Q: The target is the DNA-binding transcriptional activator DcuR from Arenibacter, or a domain of it: MTYRLLQIDDDPVILFLHDKLLSKYTNSKIGQFENGKLVLDYILQNKDPNKHFMLLLDINMPVMNGWEFMDEISNYELKNNIKAIILTSSADNTDLKKSKTYPNVVNYIQKPLTREKIEKIPLLMKYLELTE

The starting design is a 93-residue minibinder: SIPVELIKELVKEVEATPASELNVREVLKGFMNIMIAVEKEAGDDEELAYKRFQEVFAHFDEVYKINKAKGQSKDFIDEFEENLNAFKEIILN

Backbone model:
Amino acid sequence: MTYRLLQIDDDPVILFLHDKLLSKYTNSKIGQFENGKLVLDYILQNKDPNKHFMLLLDINMPVMNGWEFMDEISNYELKNNIKAIILTSSADNTDLKKSKTYPNVVNYIQKPLTREKIEKIPLLMKYLELTE
Amino acid sequence: SIPVELIKELVKEVEATPASELNVREVLKGFMNIMIAVEKEAGDDEELAYKRFQEVFAHFDEVYKINKAKGQSKDFIDEFEENLNAFKEIILN
Repeated sequence: MTYRLLQIDDDPVILFLHDKLLSKYTNSKIGQFENGKLVLDYILQNKDPNKHFMLLLDINMPVMNGWEFMDEISNYELKNNIKAIILTSSADNTDLKKSKTYPNVVNYIQKPLTREKIEKIPLLMKYLELTE
Repeated sequence: SIPVELIKELVKEVEATPASELNVREVLKGFMNIMIAVEKEAGDDEELAYKRFQEVFAHFDEVYKINKAKGQSKDFIDEFEENLNAFKEIILN
């Protein structure tokens, strides 16, 4: 069993800030992707029943947005290998309600991540500890 | 150091710009892009990166002081201070 934490966000400032914050909890490299297409391609190239991914997934991205990505992983039977935390810049209830229609979305967080938000999510803390 | 020169240029630009024309989020984003440049310059040298982060943050304190002296809006100052403190906690701690 291998575990990977990945960030998917088109904002390089968000990727940098969150990388610095998350790296306080792990010595392992955290993957970074600018859109859903890039991370989908990466996951498909690394498809294995024993490989598990936790995604910190922004919704509003060019090329392939976060919802389009979540729809695509259903086509490839990746639901059991992928868990997602949705990151949003707004408190819009529409996105929260939509996130609950995806069984592999395990949390929904308004950006930015903080130490307090990370430490309140036991599954994220587990992935940070187990990530290679 | 290129990132250190970039922060000095940002300070000069802020000093030259009327308070009403400054956008706090654009200033903070400029700062974060300079911090990204520190990371690129230092590569795997974590000690160098940390030292450069400290140098850049020292100049960013000047931006805070300049905006207070210009009589910048309370909303700008509060947002700037809150984000600067958060960045210091994440990057330097």

How does it sit on the target?

A: All structures and outcomes here are computed, not measured. The binder lays helices 2 and 4 against a hydrophobic helical patch formed by target P12, V13, F16 and L17. Target F16 is the hub, surrounded by binder M32, M35, I36, E39, F53 and I91. Binder K29 touches target V13, and binder F87 rests on target L17. At the polar edge, binder E39 forms a salt bridge with target K20, while the backbones of binder I90 and N93 hydrogen-bond to target K24. This design is the first incumbent, the best so far, on which each variant is built and judged.

Q: Is the binder worse than the incumbent after E39K?

A: Yes, it is predicted to bind worse. On helix 2, E39 lies against target F16 and pairs with target K20. Lysine would put one positive charge beside another, a likely reason the variant finds no reliable placement.

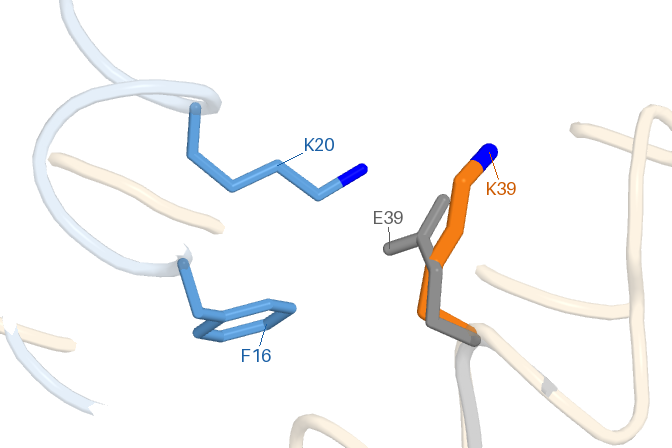
E39K laid onto the earlier design's pose, with the old side chain gray, the new one orange, and target F16 and K20 blue. Throughout, dashed lines are the polar contacts of just the one model drawn; a bond that most other predictions lack is treated as absent in the text.

Q: Is M35L likely to hurt the interaction?

A: Yes, the prediction is that it hurts. M35, also on helix 2, leans on target F16, and with leucine the docking becomes uncertain. Both are hydrophobic, so the trouble may be shape: leucine's forked end is less adaptable than methionine's flexible chain.

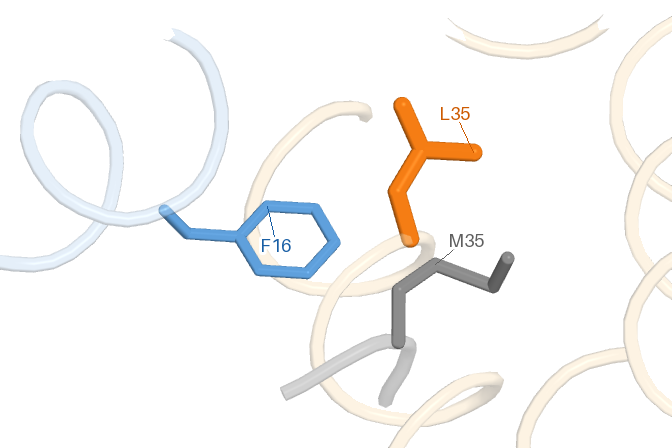
M35L beside target F16.

Q: Consider K29V+E39L. Does it raise, lower or preserve binding?

A: It lowers predicted binding. The mutations replace the helix 2 lysine touching target V13 and the glutamate paired with target K20, and no dependable pose emerges. Losing the salt bridge is a plausible cause, but the two effects cannot be separated here.

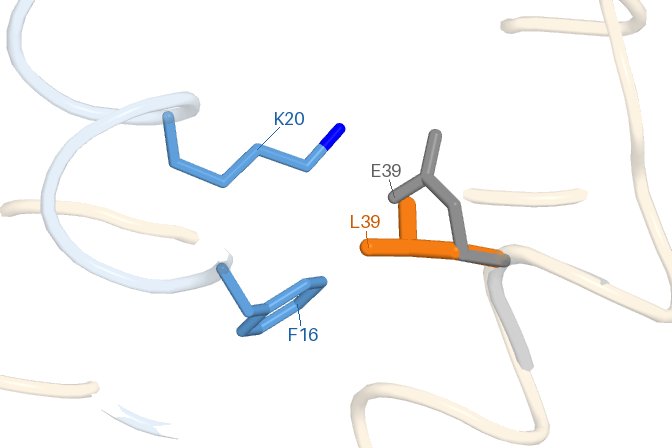
E39L overlaid on the earlier design's pose, near target F16 and K20.

Q: Good or bad for binding: M35V?

A: Good, by prediction, and this variant becomes the incumbent. Valine keeps methionine's contact with target F16. Elsewhere, binder F53 leaves target F16 and K20, binder I91 gains target L17 and K20, and binder E89 forms a salt bridge with target R115. The shorter side chain may let helix 4 settle more closely against the target.

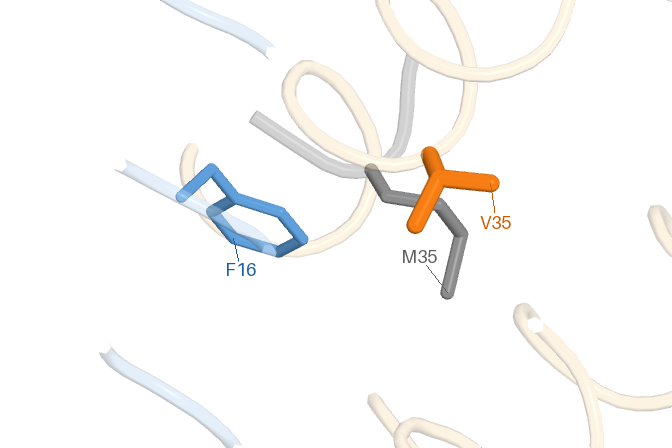
M35V beside target F16.

Q: Is binding enhanced by K29F+E39Y?

A: No, computed binding is greatly diminished. In the incumbent, K29 only grazes target V13, while E39 still meets target F16 and K20. With two aromatic rings there, the binder has no clear seat. Tyrosine cannot supply glutamate's charge, though either mutation could contribute.

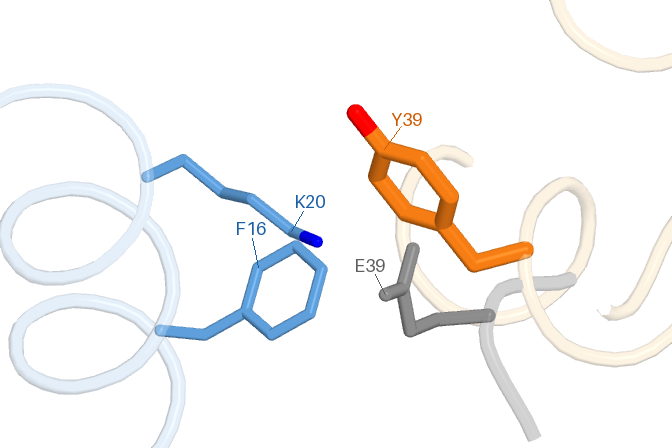
E39Y with target F16 and K20.

Q: Would you expect V35F+F87I to help the binder engage the target?

A: No, it is expected to hinder engagement. V35 touches target F16, and F87 on helix 4 touches target L17. The variant's placement is unresolved. It may crowd the first site while underfilling the second, but neither mutation is isolated.

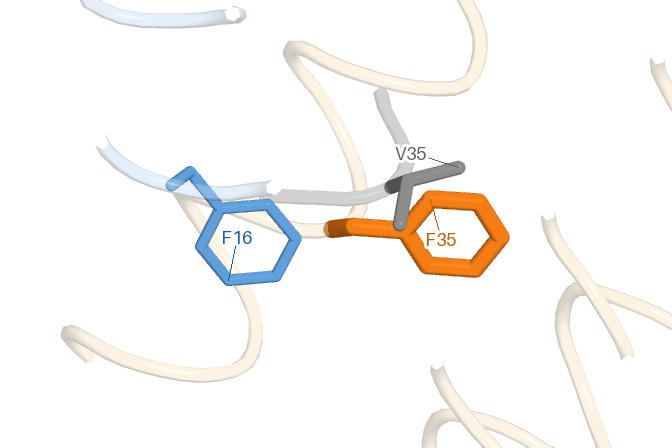
V35F beside target F16.

Q: Is the binder worse than the incumbent after I91F?

A: Yes, it is predicted to bind far worse. Near the end of helix 4, I91 fits against target F16, L17 and K20. A rigid ring may be hard to accommodate in this particular design, although there is no trustworthy pose to confirm that.

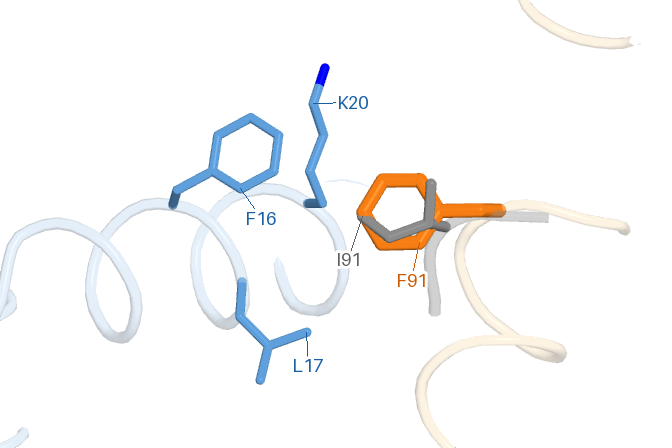
I91F among target F16, L17 and K20.

Q: Could you tell me whether M32I is likely to hurt the interaction?

A: Yes, it likely hurts, according to the prediction. M32 reaches from helix 2 to target V13 and F16, at the middle of the patch. Isoleucine leaves the docking in doubt, perhaps because it is shorter and branches next to the backbone.

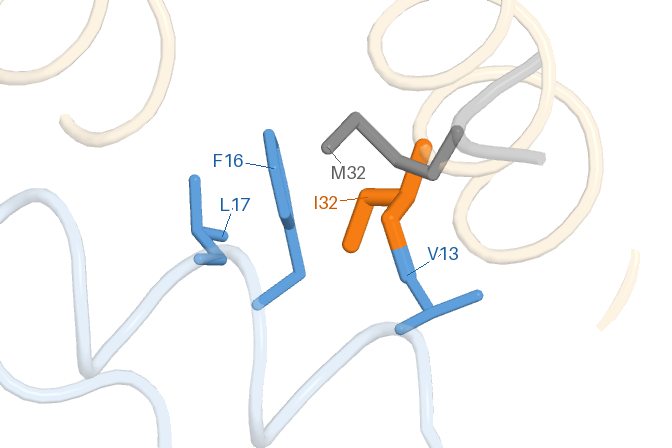
M32I with target V13, F16 and L17.

Q: Consider E39L alone. Does it raise, lower or preserve binding?

A: It lowers modelled binding sharply, and no settled arrangement appears. Leucine could in principle cover target F16 as glutamate does, but it cannot form a salt bridge with target K20. That points to charge as the important property here.

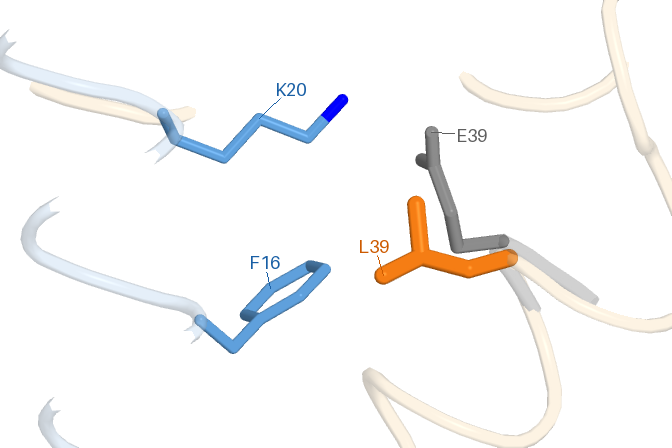
E39L placed on the earlier design's pose, with target F16 and K20.

Q: Good or bad for binding: E39M?

A: Bad, by a wide predicted margin. Methionine is long and flexible like the glutamate it replaces beside target F16 and K20, yet the binder cannot be placed with confidence. Reach without a negative charge seems insufficient.

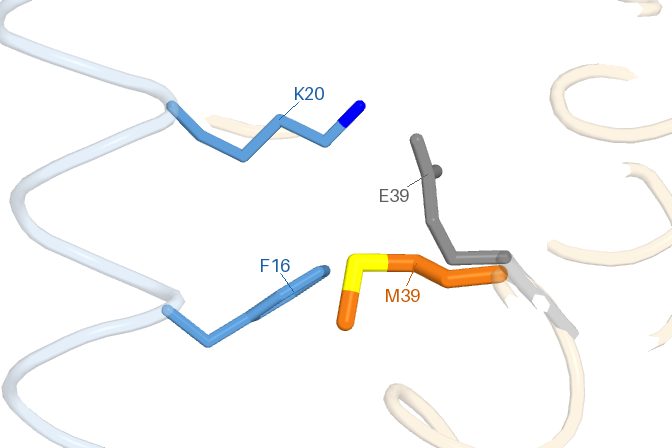
E39M superimposed on the earlier design's pose, beside target F16 and K20.

Q: Is binding enhanced by A37E+I90L?

A: No, it is predicted to be much diminished. A37 on helix 2 has no steady target contact, whereas I90 on helix 4 nestles among target L17, K20 and L21, with its backbone bonded to target K24. That makes I90L the more obvious suspect, but the variant's pose is uncertain, and A37E could also disturb the binder's own fold.

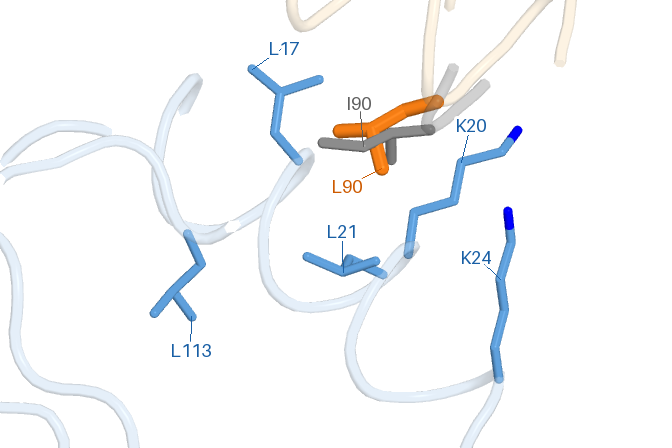
I90L with target L17, K20, L21, K24 and L113.

Q: Would you expect R25K+I91F to help engagement?

A: Yes, it is expected to help greatly, and both mutations join M35V in the incumbent. R25 on helix 2 has no stable partner on the target, but K25 forms a salt bridge with target D11. F91 touches target F16 and K20, giving up isoleucine's contact with target L17. The pose shifts: binder L28 and F87 gain target V13 as binder I36 loses it, binder E39 leaves target F16, and binder E79 comes near the like-charged target D11.

Since I91F alone fares far worse, R25K evidently changes how the ring is received, perhaps by favoring a pose with room for it. What R25K does alone is unknown.

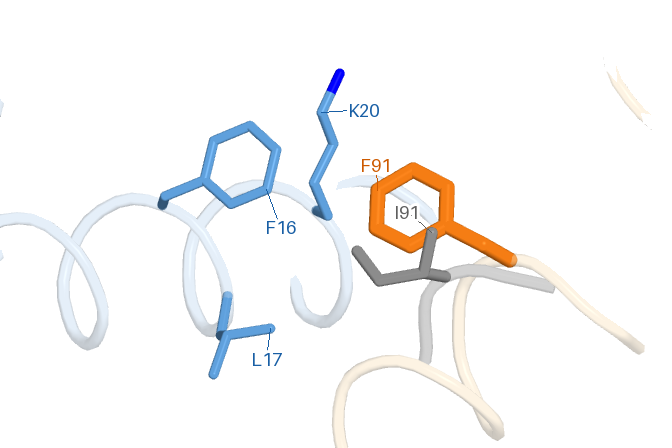
I91F beside target F16, L17 and K20.

Q: Is the binder worse than the incumbent after F87W?

A: Yes, its computed binding is far worse. F87 now spans target V13, F16 and L17, and tryptophan keeps only the last. Binder E39 regains target F16 and binder E79 moves away from target D11, but the binder's K25 salt bridge and L28 contact disappear. The larger ring may pry that end of the interface apart.

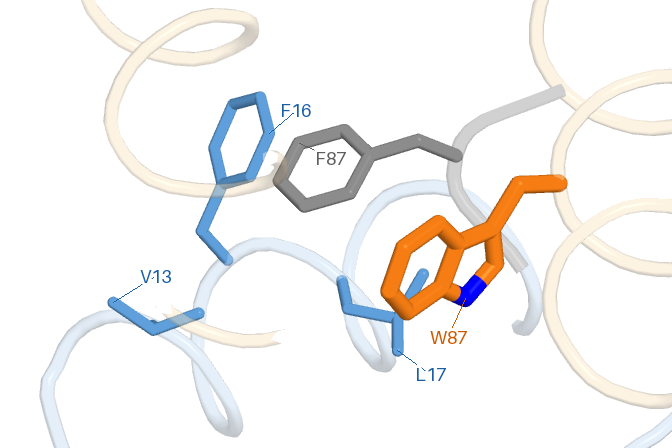
F87W with target V13, F16 and L17.

Q: Is M32R+E39M likely to hurt the interaction?

A: Yes, it is predicted to hurt badly. M32 covers target P12, V13 and F16, while arginine retains only target F16. M39 merely brushes target K20, where glutamate makes a salt bridge. The pair brings charge to a hydrophobic patch and removes it from a polar site, and both probably cost something.

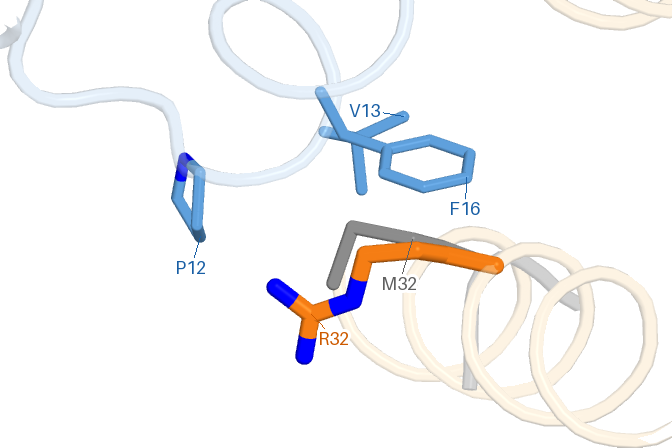
M32R with target P12, V13 and F16.

Q: Consider E39H+A86L. Does it raise, lower or preserve binding?

A: It lowers predicted binding steeply, leaving no convincing pose. Histidine lacks the negative charge that pairs with target K20. A86 on helix 4 just skims target L17 and P112, and leucine may overfill that gap, though its share of the loss is unclear.

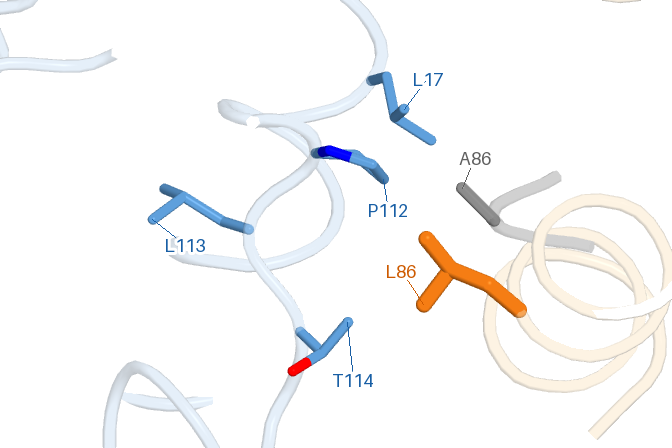
A86L with target L17, P112, L113 and T114.

Q: Good or bad for binding: E39T?

A: Very bad, in the prediction, and the binder's position becomes indefinite. Threonine is polar but short and neutral, so it presumably cannot replace the salt bridge to target K20. It also suits a helix less well than glutamate.

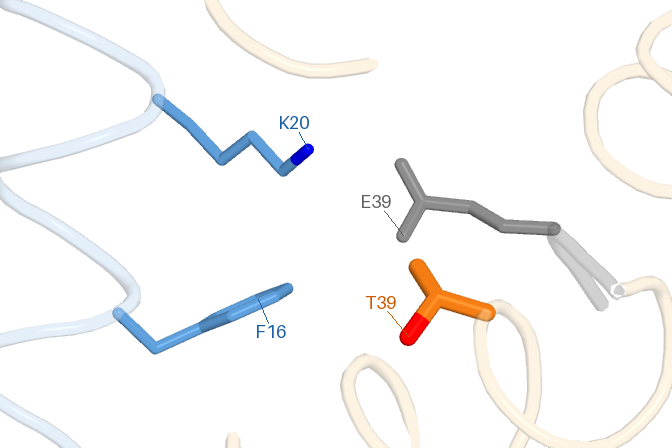
E39T near target F16 and K20.

Q: Is binding enhanced by E82A?

A: Yes, modelled binding is greatly enhanced, and the incumbent takes on E82A. This helix 4 position rests on P112 in a target loop both before and after, so the contacts do not explain the gain. Possibly alanine avoids holding a charge against nonpolar proline, or steadies the helix.

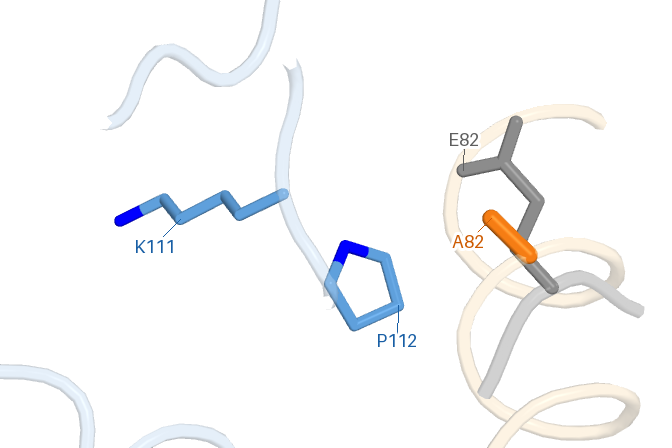
E82A beside target K111 and P112.

Q: Would you expect A86Y+E89T to help engagement?

A: No, it is expected to hinder it severely. Y86 keeps alanine's contact with target P112 and adds a hydrogen bond to the backbone of target L113. E89, also on helix 4, touches target T114 and bonds to the backbone of target R115; T89 instead bonds through its own backbone to target K24. Binder M32 and F91 gain target L17, but binder K25, L28 and K29 lose target D11, V13 and P12, respectively. The new contacts apparently fail to repay those losses.

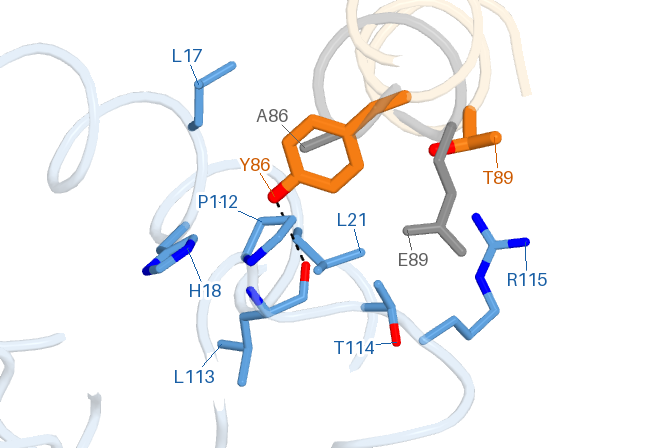
A86Y+E89T with target L17, H18, L21, P112, L113, T114 and R115.

Q: Is the binder worse than the incumbent after F91I?

A: Yes, it is predicted to bind worse. F91 touches target F16 and K20, while isoleucine here reaches only the lysine. In this setting the ring contributes, probably through its contact with target F16.

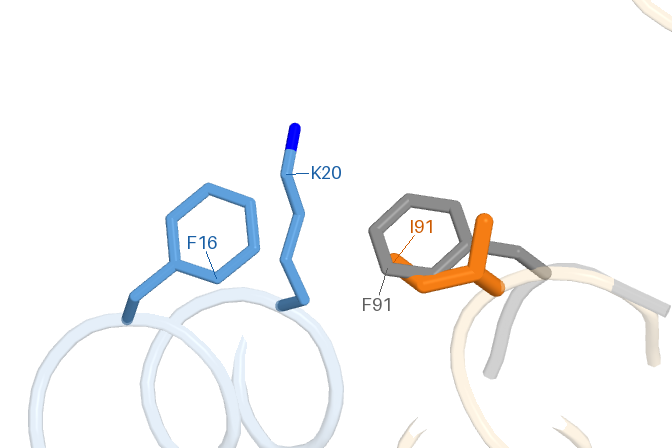
F91I with target F16 and K20.

Q: Which design ranks best overall?

A: The one carrying R25K+M35V+E82A+I91F, which has a confidently modelled interface and is predicted to bind far better than the start: SIPVELIKELVKEVEATPASELNVKEVLKGFMNIVIAVEKEAGDDEELAYKRFQEVFAHFDEVYKINKAKGQSKDFIDEFEANLNAFKEIFLN

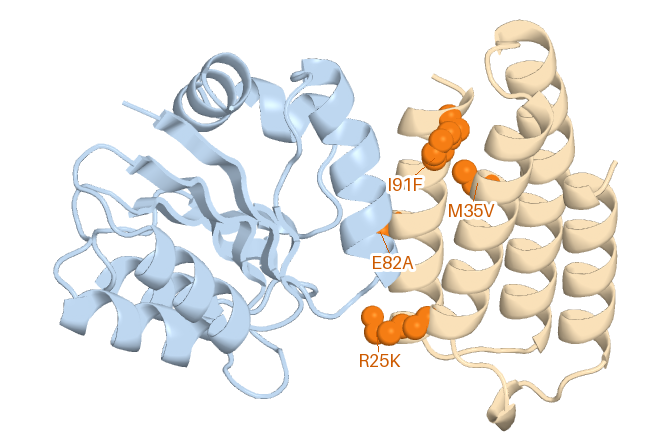
The whole final complex, with the target pale blue, the binder pale orange and the side chains that differ from the start as orange spheres.

Q: What does this target want from a binder?

A: The predictions favor a closely fitted hydrophobic face over target P12, V13, F16, L17 and L21. Binder helix 2 supplies L28, a flexible M32, a compact V35 and I36, while helix 4 supplies F87, I90 and F91. Phenylalanine at 91 is favored only in the designs that also carry K25.

They also favor a salt bridge at each end of that face, binder K25 to target D11 and binder E39 to target K20. Against target P112 they favor alanine at binder 82 and, less certainly, at 86, with binder E89 reaching target T114 and R115.

The clearest thing to avoid is replacing binder E39, since every variant that does so ranks lower. Hydrophobic swaps need care too: leucine at binder 35, isoleucine at 32 and tryptophan at 87 each weaken predicted binding, which suggests that this patch is selective about shape.